Student: The target is a bacterial type IV restriction endonuclease Mrr domain-containing protein: MRIPMLTENDVIKFVCKQLEKEGFEISQQLNTSQVGIDIIAQSKSGSQCYVEAKGATSSKFWSSRFEKGFSKSQVKTHIGVALVAAFKVKDTYPEHESIIAIPNNDSHRQMVQSMRGPIKASGIKVWLISNDGRVDKFI

The starting nanobody, numbered sequentially like the target rather than by an antibody scheme, is: QVQLVESGGGLVQAGGSLRLSCAASGSSSPFFLMGWYRQAPGKQRELVAAISISEDTYYADSVKGRFTLSRDNAKNTVYLQMNSLKPEDTAVYYCNVYSSEQYWGQGTQVTVSS

This is the structural model for those sequences.
């Protein structure tokens, strides 16, 4: 039996649900075909969250050509792109939250863990998203 | 503990319609994947339709255009609208949901008479 893996759109949906649970209103939610920040949310107090999301796979579990998750090299590239976006958010909106949301699996976790100190020092947050929608605020 | 309650099966004449429902309890968050499998006597269980949390849908070729899958995340419920039913749609239909684990319903019989 193949283990289903989250696409980027699945991660985005779970993150939006978590933000709503925390009292945020979603002002922007893009899919993979749209350009811009994946998620923008605002609390009642005026705090804003800017989230860049990445998935574990581009394929759906029901596809006859379902591929395994992204390779270690692909994960590195995706996290690199997410870090660029997250740093730009911190530069533009230093008082607001800059969040990278990624699947809770070994390859993604190990990649960000290898850079934990610099990521934390920059004020960027890292959320790990599980298949059951649980969010682990990892960094 | 996750529990699945299926409803809406029964006997119907060819060309008719049925609506299957599956309500999941015991989970505070929406399921990653929800869907329906079916198994006819002497056949292997096959995926009929599935829908993800991001609402991407899949339909088996044999049911495309006739069956419509939807989900209500607030109620943790998945619906299968089955139109233009054919005798070959006769099977036990099983609700299936996935999060960190896979859960199955007990099955509901759908019988389409000619």
């Amino acid at each position: 039996m193949r283990i289903p893996m989250l696409t980027e759109n699945d991660v985005i949906k779970f993150v939006c649900k978590q933000l709503e649970k925390e009292g945020f209103e979603i002002s922007q939610q893009l899919n993979t075909s749209q350009v811009g920040i994946d998620i923008i949310a605002q609390s009642k107090s005026g705090s804003q969250c800017y989230v860049e999301a990445k998935g574990a796979t581009s394929s759906k579990f029901w596809s006859s050509r379902f591929e395994k998750g992204f390779s270690k090299s692909q994960v590195k590239t995706h996290i690199g792109v997410a870090l660029v976006a997250a740093f730009k958010v911190k530069d533009t909106y230093p008082e607001h939250e800059s969040i990278i949301a990624i699947p809770n699996n070994d390859s993604h976790r190990q990649m960000v863990q290898s850079m934990r100190g610099p990521i934390k020092a920059s004020g960027i947050k890292v959320w790990l998203i599980s298949n059951d929608g649980r969010v682990d605020k990892f960094i | 503990q996750v529990q699945l309650v299926e409803s809406g099966g029964g006997l119907v004449q060819a060309g008719g319609s049925l609506r299957l429902s599956c309500a999941a309890s015991g989970s505070s968050s929406p399921f990653f994947l929800m869907g329906w499998y079916r198994q006819a006597p002497g056949k292997q269980r096959e995926l009929v339709a599935a829908i993800s949390i991001s609402e991407d849908t899949y339909y088996a070729d044999s049911v495309k255009g006739r069956f419509t899958l939807s989900r209500d995340n607030a109620k943790n419920t998945v619906y299968l609208q089955m139109n233009s039913l054919k005798p070959e749609d006769t099977a036990v239909y099983y609700c299936n949901v996935y999060s960190s684990e896979q859960y199955w319903g007990q099955g509901t019989q759908v019988t389409v008479s000619s």

How does it sit?

Tutor: In CDR1, Phe32 lies against target Pro4, Met5, Leu6, Asp10, Phe14 and Asn131. In CDR2, Ile53 and Ser54 meet the helix carrying target Asp10, while Asp56 and Tyr58 reach target Trp62. In CDR3, Tyr98 touches target Pro4. All structures and changes in binding here are predictions, not measurements.

Student: What do the replacements p.Ser29Gly and p.Ala50Gly do together?

Tutor: They are predicted to improve binding. Position 29 loses a faint contact with target Asp132. Ala50 rests on target Phe61, whereas Gly50 grazes Trp62, which binder Leu33 and Leu47 now also reach. Losing the methyl may make room, though this mutant cannot apportion credit. It becomes the template, the best design so far and the base for further replacements.

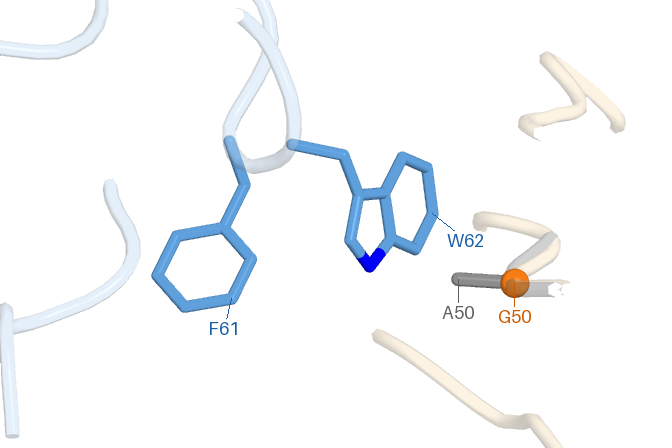
Close-up of p.Ala50Gly near target Phe61 and Trp62, with the old side chain gray, the new orange and target residues blue. The close-ups each come from a single predicted structure, whose polar contacts are dashed; the text follows the consensus of the predictions, so the two can differ.

Student: And p.Phe32Val with p.Ile53Glu?

Tutor: That mutant is far less likely to bind, by the model, and has no reliable pose. Valine shrinks the broad Phe32 surface, while glutamate puts charge where Ile53 meets target Asp10, Lys13 and Phe14. Either could be responsible.

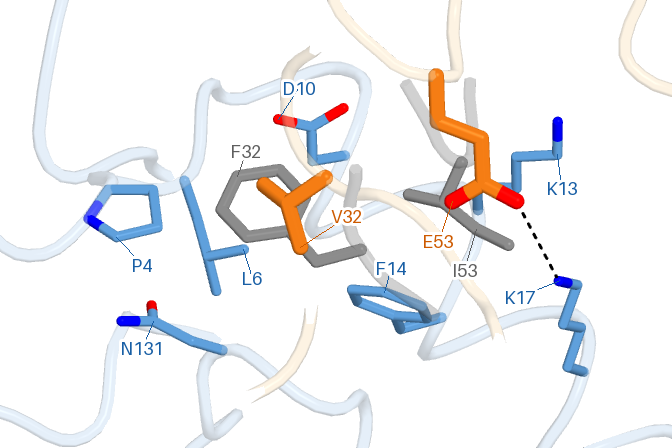
Close-up of p.Phe32Val and p.Ile53Glu with target Pro4, Asp10, Lys13 and Phe14.

Student: What about p.Ser54Tyr?

Tutor: It is predicted to weaken binding greatly, leaving the pose uncertain. Ser54 nestles against target Asn9 and hydrogen-bonds to Asp10; a ring probably cannot fit so close to that helix.

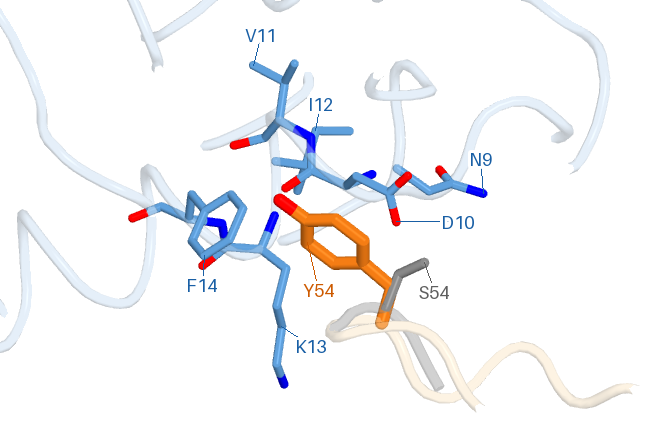
Close-up of p.Ser54Tyr, laid onto the template's pose, near target Asn9 and Asp10.

Student: How does p.Asp56Thr with p.Tyr98Gly fare?

Tutor: It is expected to be a much weaker binder, with no dependable placement. The pair removes both the Asp56 salt bridge to target Lys60 and the Tyr98 ring against target Pro4 and Asn131, so their effects cannot be separated.

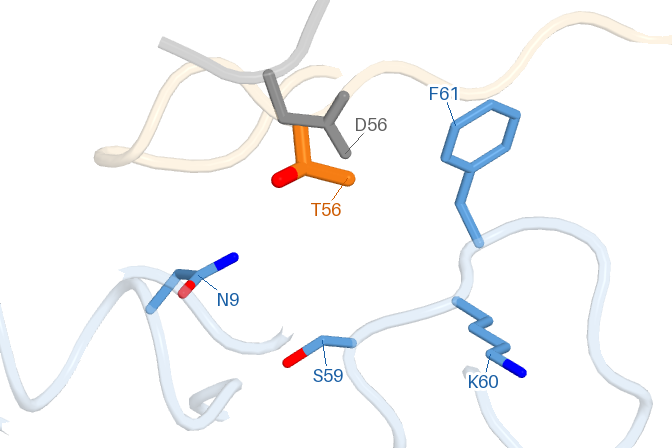
Close-up of p.Asp56Thr near target Ser59, Lys60 and Phe61.

Student: And p.Ser52Tyr with p.Ser100Tyr?

Tutor: These are predicted to impair binding severely, and no clear pose emerges. Ser52 only brushes target Asp10 and Trp62, and Ser100 target Asp132. Light contact need not mean spare room, and either ring might crowd the interface.

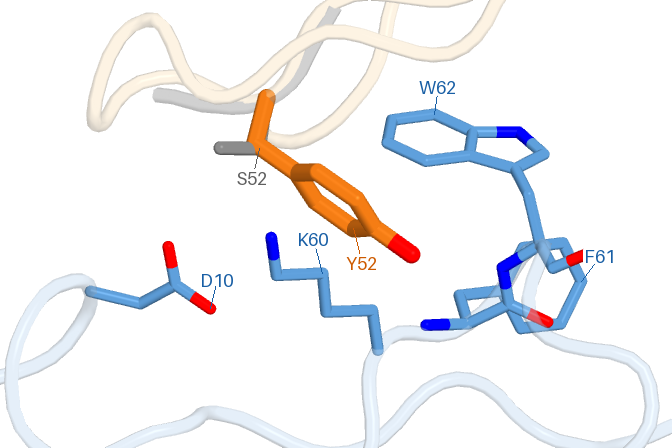
Close-up of p.Ser52Tyr, laid onto the template's pose, near target Asp10 and Trp62.

Student: What does p.Phe32Pro do?

Tutor: By the model, the mutant is much less likely to bind. It has no trustworthy pose. Proline presumably cannot span the patch from target Pro4 to Phe14, and it may also distort CDR1.

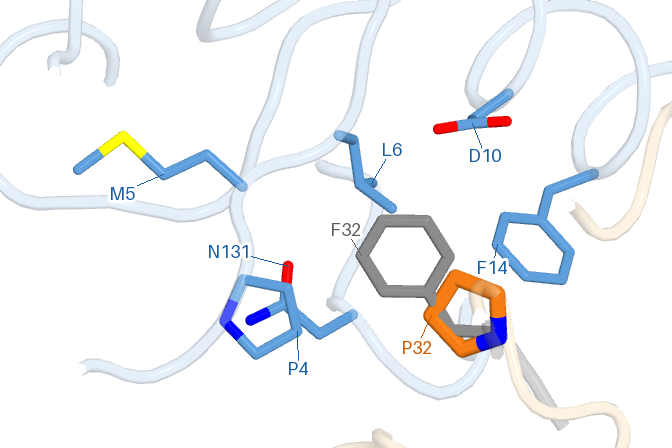
Close-up of p.Phe32Pro with target Pro4, Leu6, Asp10 and Phe14.

Student: How about p.Ser52Asn?

Tutor: A much weaker binder is expected, without a settled pose. Asparagine is polar like serine but larger, suggesting that space near target Asp10 and Trp62 is tight.

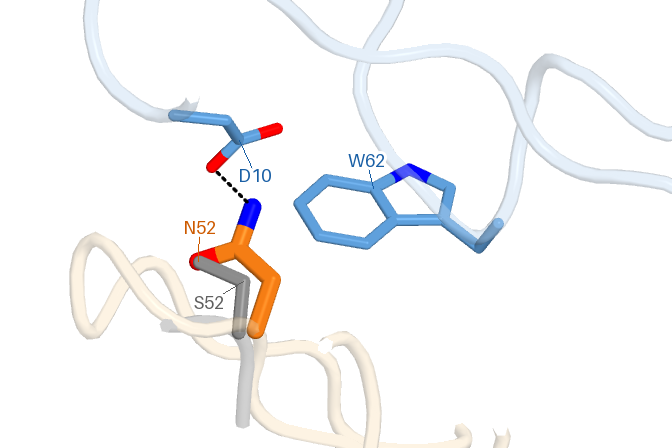
Close-up of p.Ser52Asn near target Asp10 and Trp62.

Student: What happens with p.Gly50Ala?

Tutor: It is predicted to weaken binding. Ala50 returns to target Phe61, and binder Leu33 and Leu47 lose target Trp62. Since Gly29 stays, this isolates a benefit of Gly50, probably room for that tryptophan.

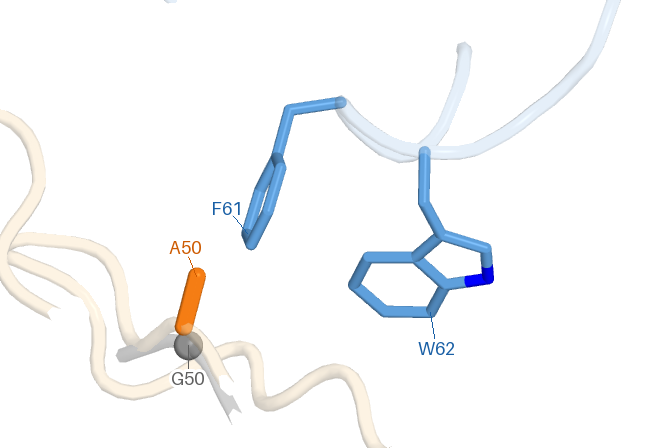
Close-up of p.Gly50Ala with target Phe61 and Trp62.

Student: And p.Phe32Trp?

Tutor: This replacement is predicted to impair binding greatly. Trp32 keeps phenylalanine's partners and adds a hydrogen bond to target Asp10, but binder Leu33 loses target Trp62 and binder Ser54 no longer rests on Asp10. The larger ring may displace its neighbours, though the contacts hardly explain so large a drop.

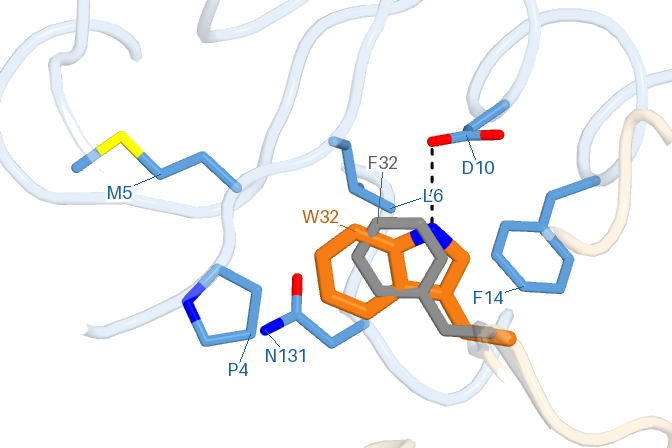
Close-up of p.Phe32Trp with target Pro4, Leu6, Asp10 and Phe14.

Student: What about p.Phe32Asp?

Tutor: The mutant is far less likely to bind, by the model, and cannot be placed reliably. A short acid replaces the ring on a largely nonpolar patch, where target Asp10 may also repel it.

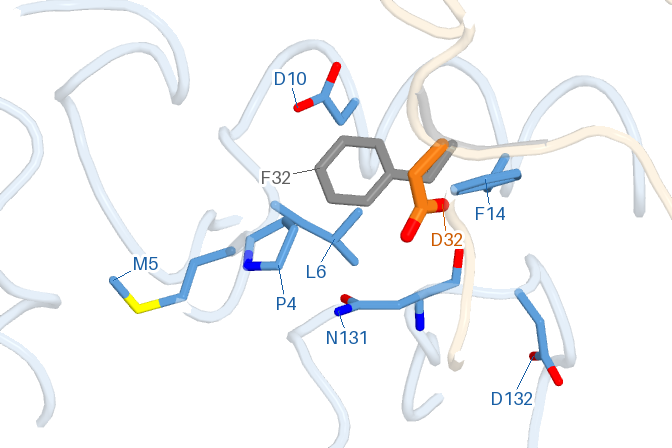
Close-up of p.Phe32Asp, laid onto the template's pose, near target Leu6, Asp10 and Phe14.

Student: How does p.Asp56Gln fare?

Tutor: It is predicted to strengthen binding. The salt bridge to target Lys60 gives way to hydrogen bonds with target Arg65 and the Ser59 backbone. Binder Leu33 trades target Phe61 for Arg65 and Phe66, and binder Tyr98 gains Phe66. The longer, neutral amide seems to allow a better fit. This is the new template.

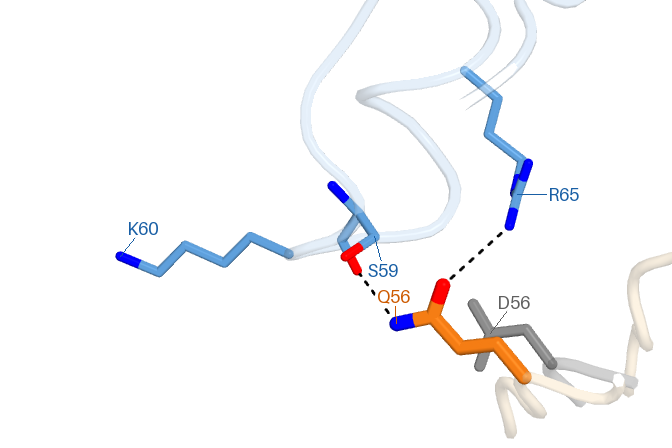
Close-up of p.Asp56Gln with target Ser59, Lys60 and Arg65.

Student: And p.Gly50Ala on this template?

Tutor: Here it is expected to be a much weaker binder. Ala50 contacts target Phe61 and Trp62, while binder Gln56 loses its bond to target Ser59 and binder Leu33 loses target Arg65. The methyl apparently disrupts the arrangement that comes with Gln56.

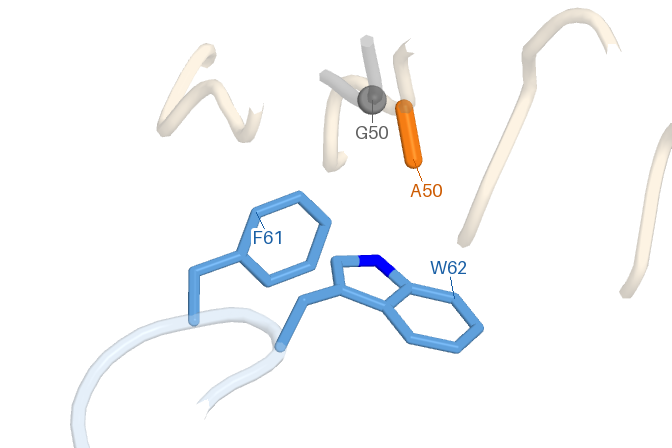
Close-up of p.Gly50Ala beside target Phe61 and Trp62.

Student: What about p.Leu33Ser with p.Ile53Ala?

Tutor: Together they are predicted to weaken binding sharply, and the pose becomes uncertain. Leu33 lies against target Pro4, Trp62, Arg65 and Phe66, and Ile53 against the Asp10 helix. Both replacements strip nonpolar surface, so neither can be singled out.

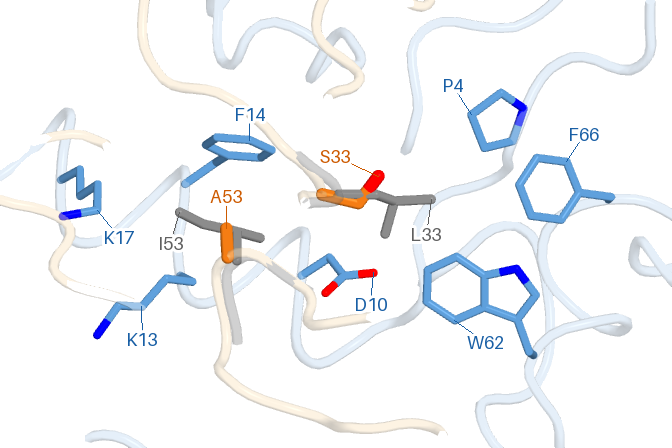
Close-up of p.Leu33Ser and p.Ile53Ala, laid onto the template's pose, with target Pro4, Phe14, Trp62 and Phe66.

Student: What does p.Ser99Asp do?

Tutor: It makes the design far less likely to bind, by the model. Asp99 touches target Asp132 as serine does, but the two acids probably repel. Binder Leu33 also loses target Arg65 and Phe66.

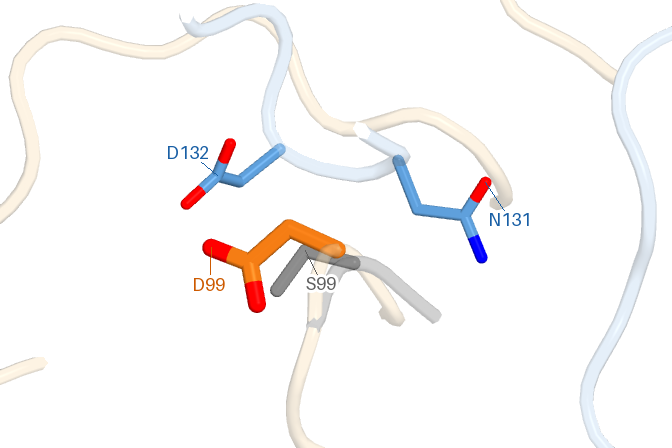
Close-up of p.Ser99Asp near target Asn131 and Asp132.

Student: And p.Tyr98Trp?

Tutor: A stronger binder is expected. Trp98 keeps target Pro4 and Phe66 and also reaches Ile3, so the wider ring plausibly covers more nonpolar surface. Binder Ser52 now rests on target Trp62 too. This mutant becomes the template.

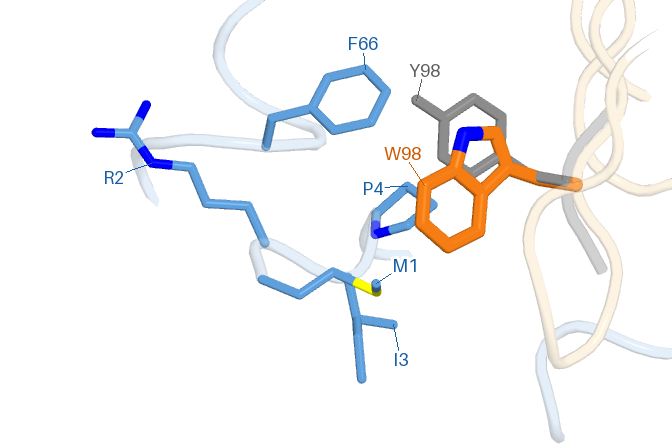
Close-up of p.Tyr98Trp with target Ile3, Pro4 and Phe66.

Student: How about p.Ser54Gly?

Tutor: It is predicted to impair binding. Gly54 hydrogen-bonds to target Asp10 through its backbone, but loses serine's snug contact with Asn9 and Asp10. The site seems to suit a small side chain better than none.

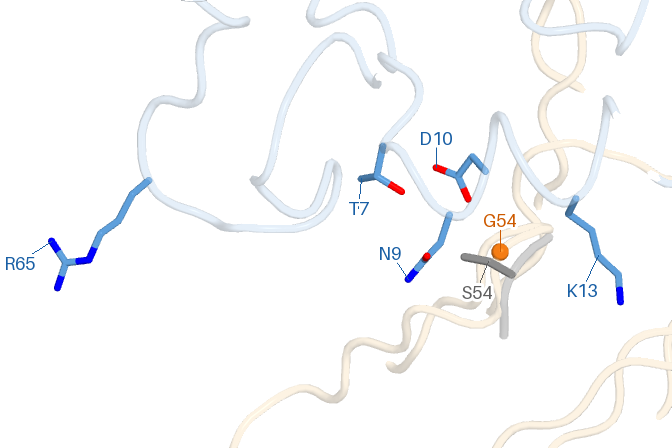
Close-up of p.Ser54Gly with target Asn9 and Asp10.

Student: And p.Ser99Asp with Trp98 present?

Tutor: The mutant is expected to be a weaker binder, though the drop is smaller than before. Asp99 again meets target Asp132, consistent with repulsion, and binder Ser52 loses target Trp62.

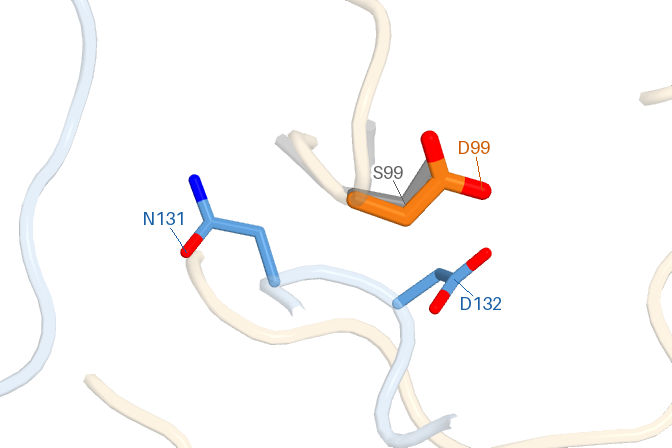
Close-up of p.Ser99Asp beside target Asn131 and Asp132.

Student: What happens with p.Ile53Trp?

Tutor: It is predicted to weaken binding drastically, with no convincing pose. Tryptophan is probably too bulky for isoleucine's place against target Asp10, Lys13 and Phe14.

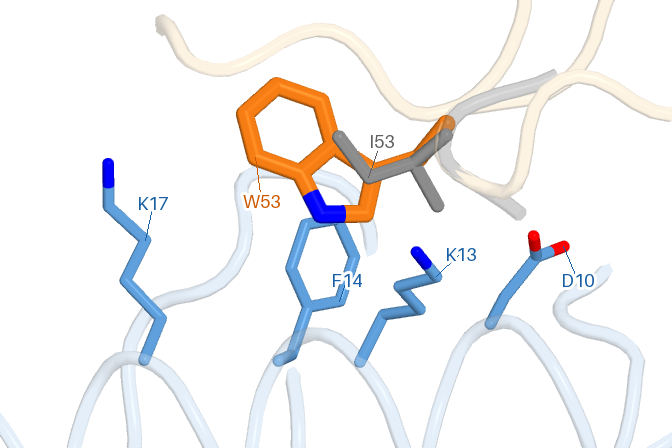
Close-up of p.Ile53Trp with target Asp10, Lys13, Phe14 and Lys17.

Student: Which design is best overall?

Tutor: The template carrying p.Ser29Gly, p.Ala50Gly, p.Asp56Gln and p.Tyr98Trp. It has a confidently modelled interface and is expected to be a much stronger binder than the start: QVQLVESGGGLVQAGGSLRLSCAASGSSGPFFLMGWYRQAPGKQRELVAGISISEQTYYADSVKGRFTLSRDNAKNTVYLQMNSLKPEDTAVYYCNVWSSEQYWGQGTQVTVSS

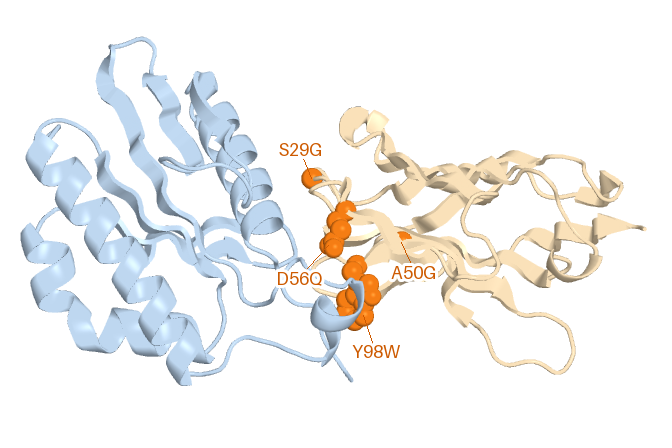
The final complex, with the target pale blue, the binder pale orange and side chains that differ from the start as orange spheres.

Student: So what does this target want from a binder?

Tutor: The predictions favor well-fitted nonpolar side chains: Phe32 on the patch around target Pro4 and Leu6, and Trp98 over target Ile3, Pro4 and Phe66. They also support Ile53 against the Asp10 helix and Leu33 by target Trp62 and Phe66, although Leu33 is never varied alone.

Around these, they favor glycine at binder position 50, serines at 52 and 54, which both hydrogen-bond to target Asp10 in the final design, and glutamine at 56 to reach target Ser59 and Arg65. They disfavor extra bulk at binder positions 32, 50, 52, 53 and 54, a smaller residue at 32 or 54, and an acid at 99 facing target Asp132.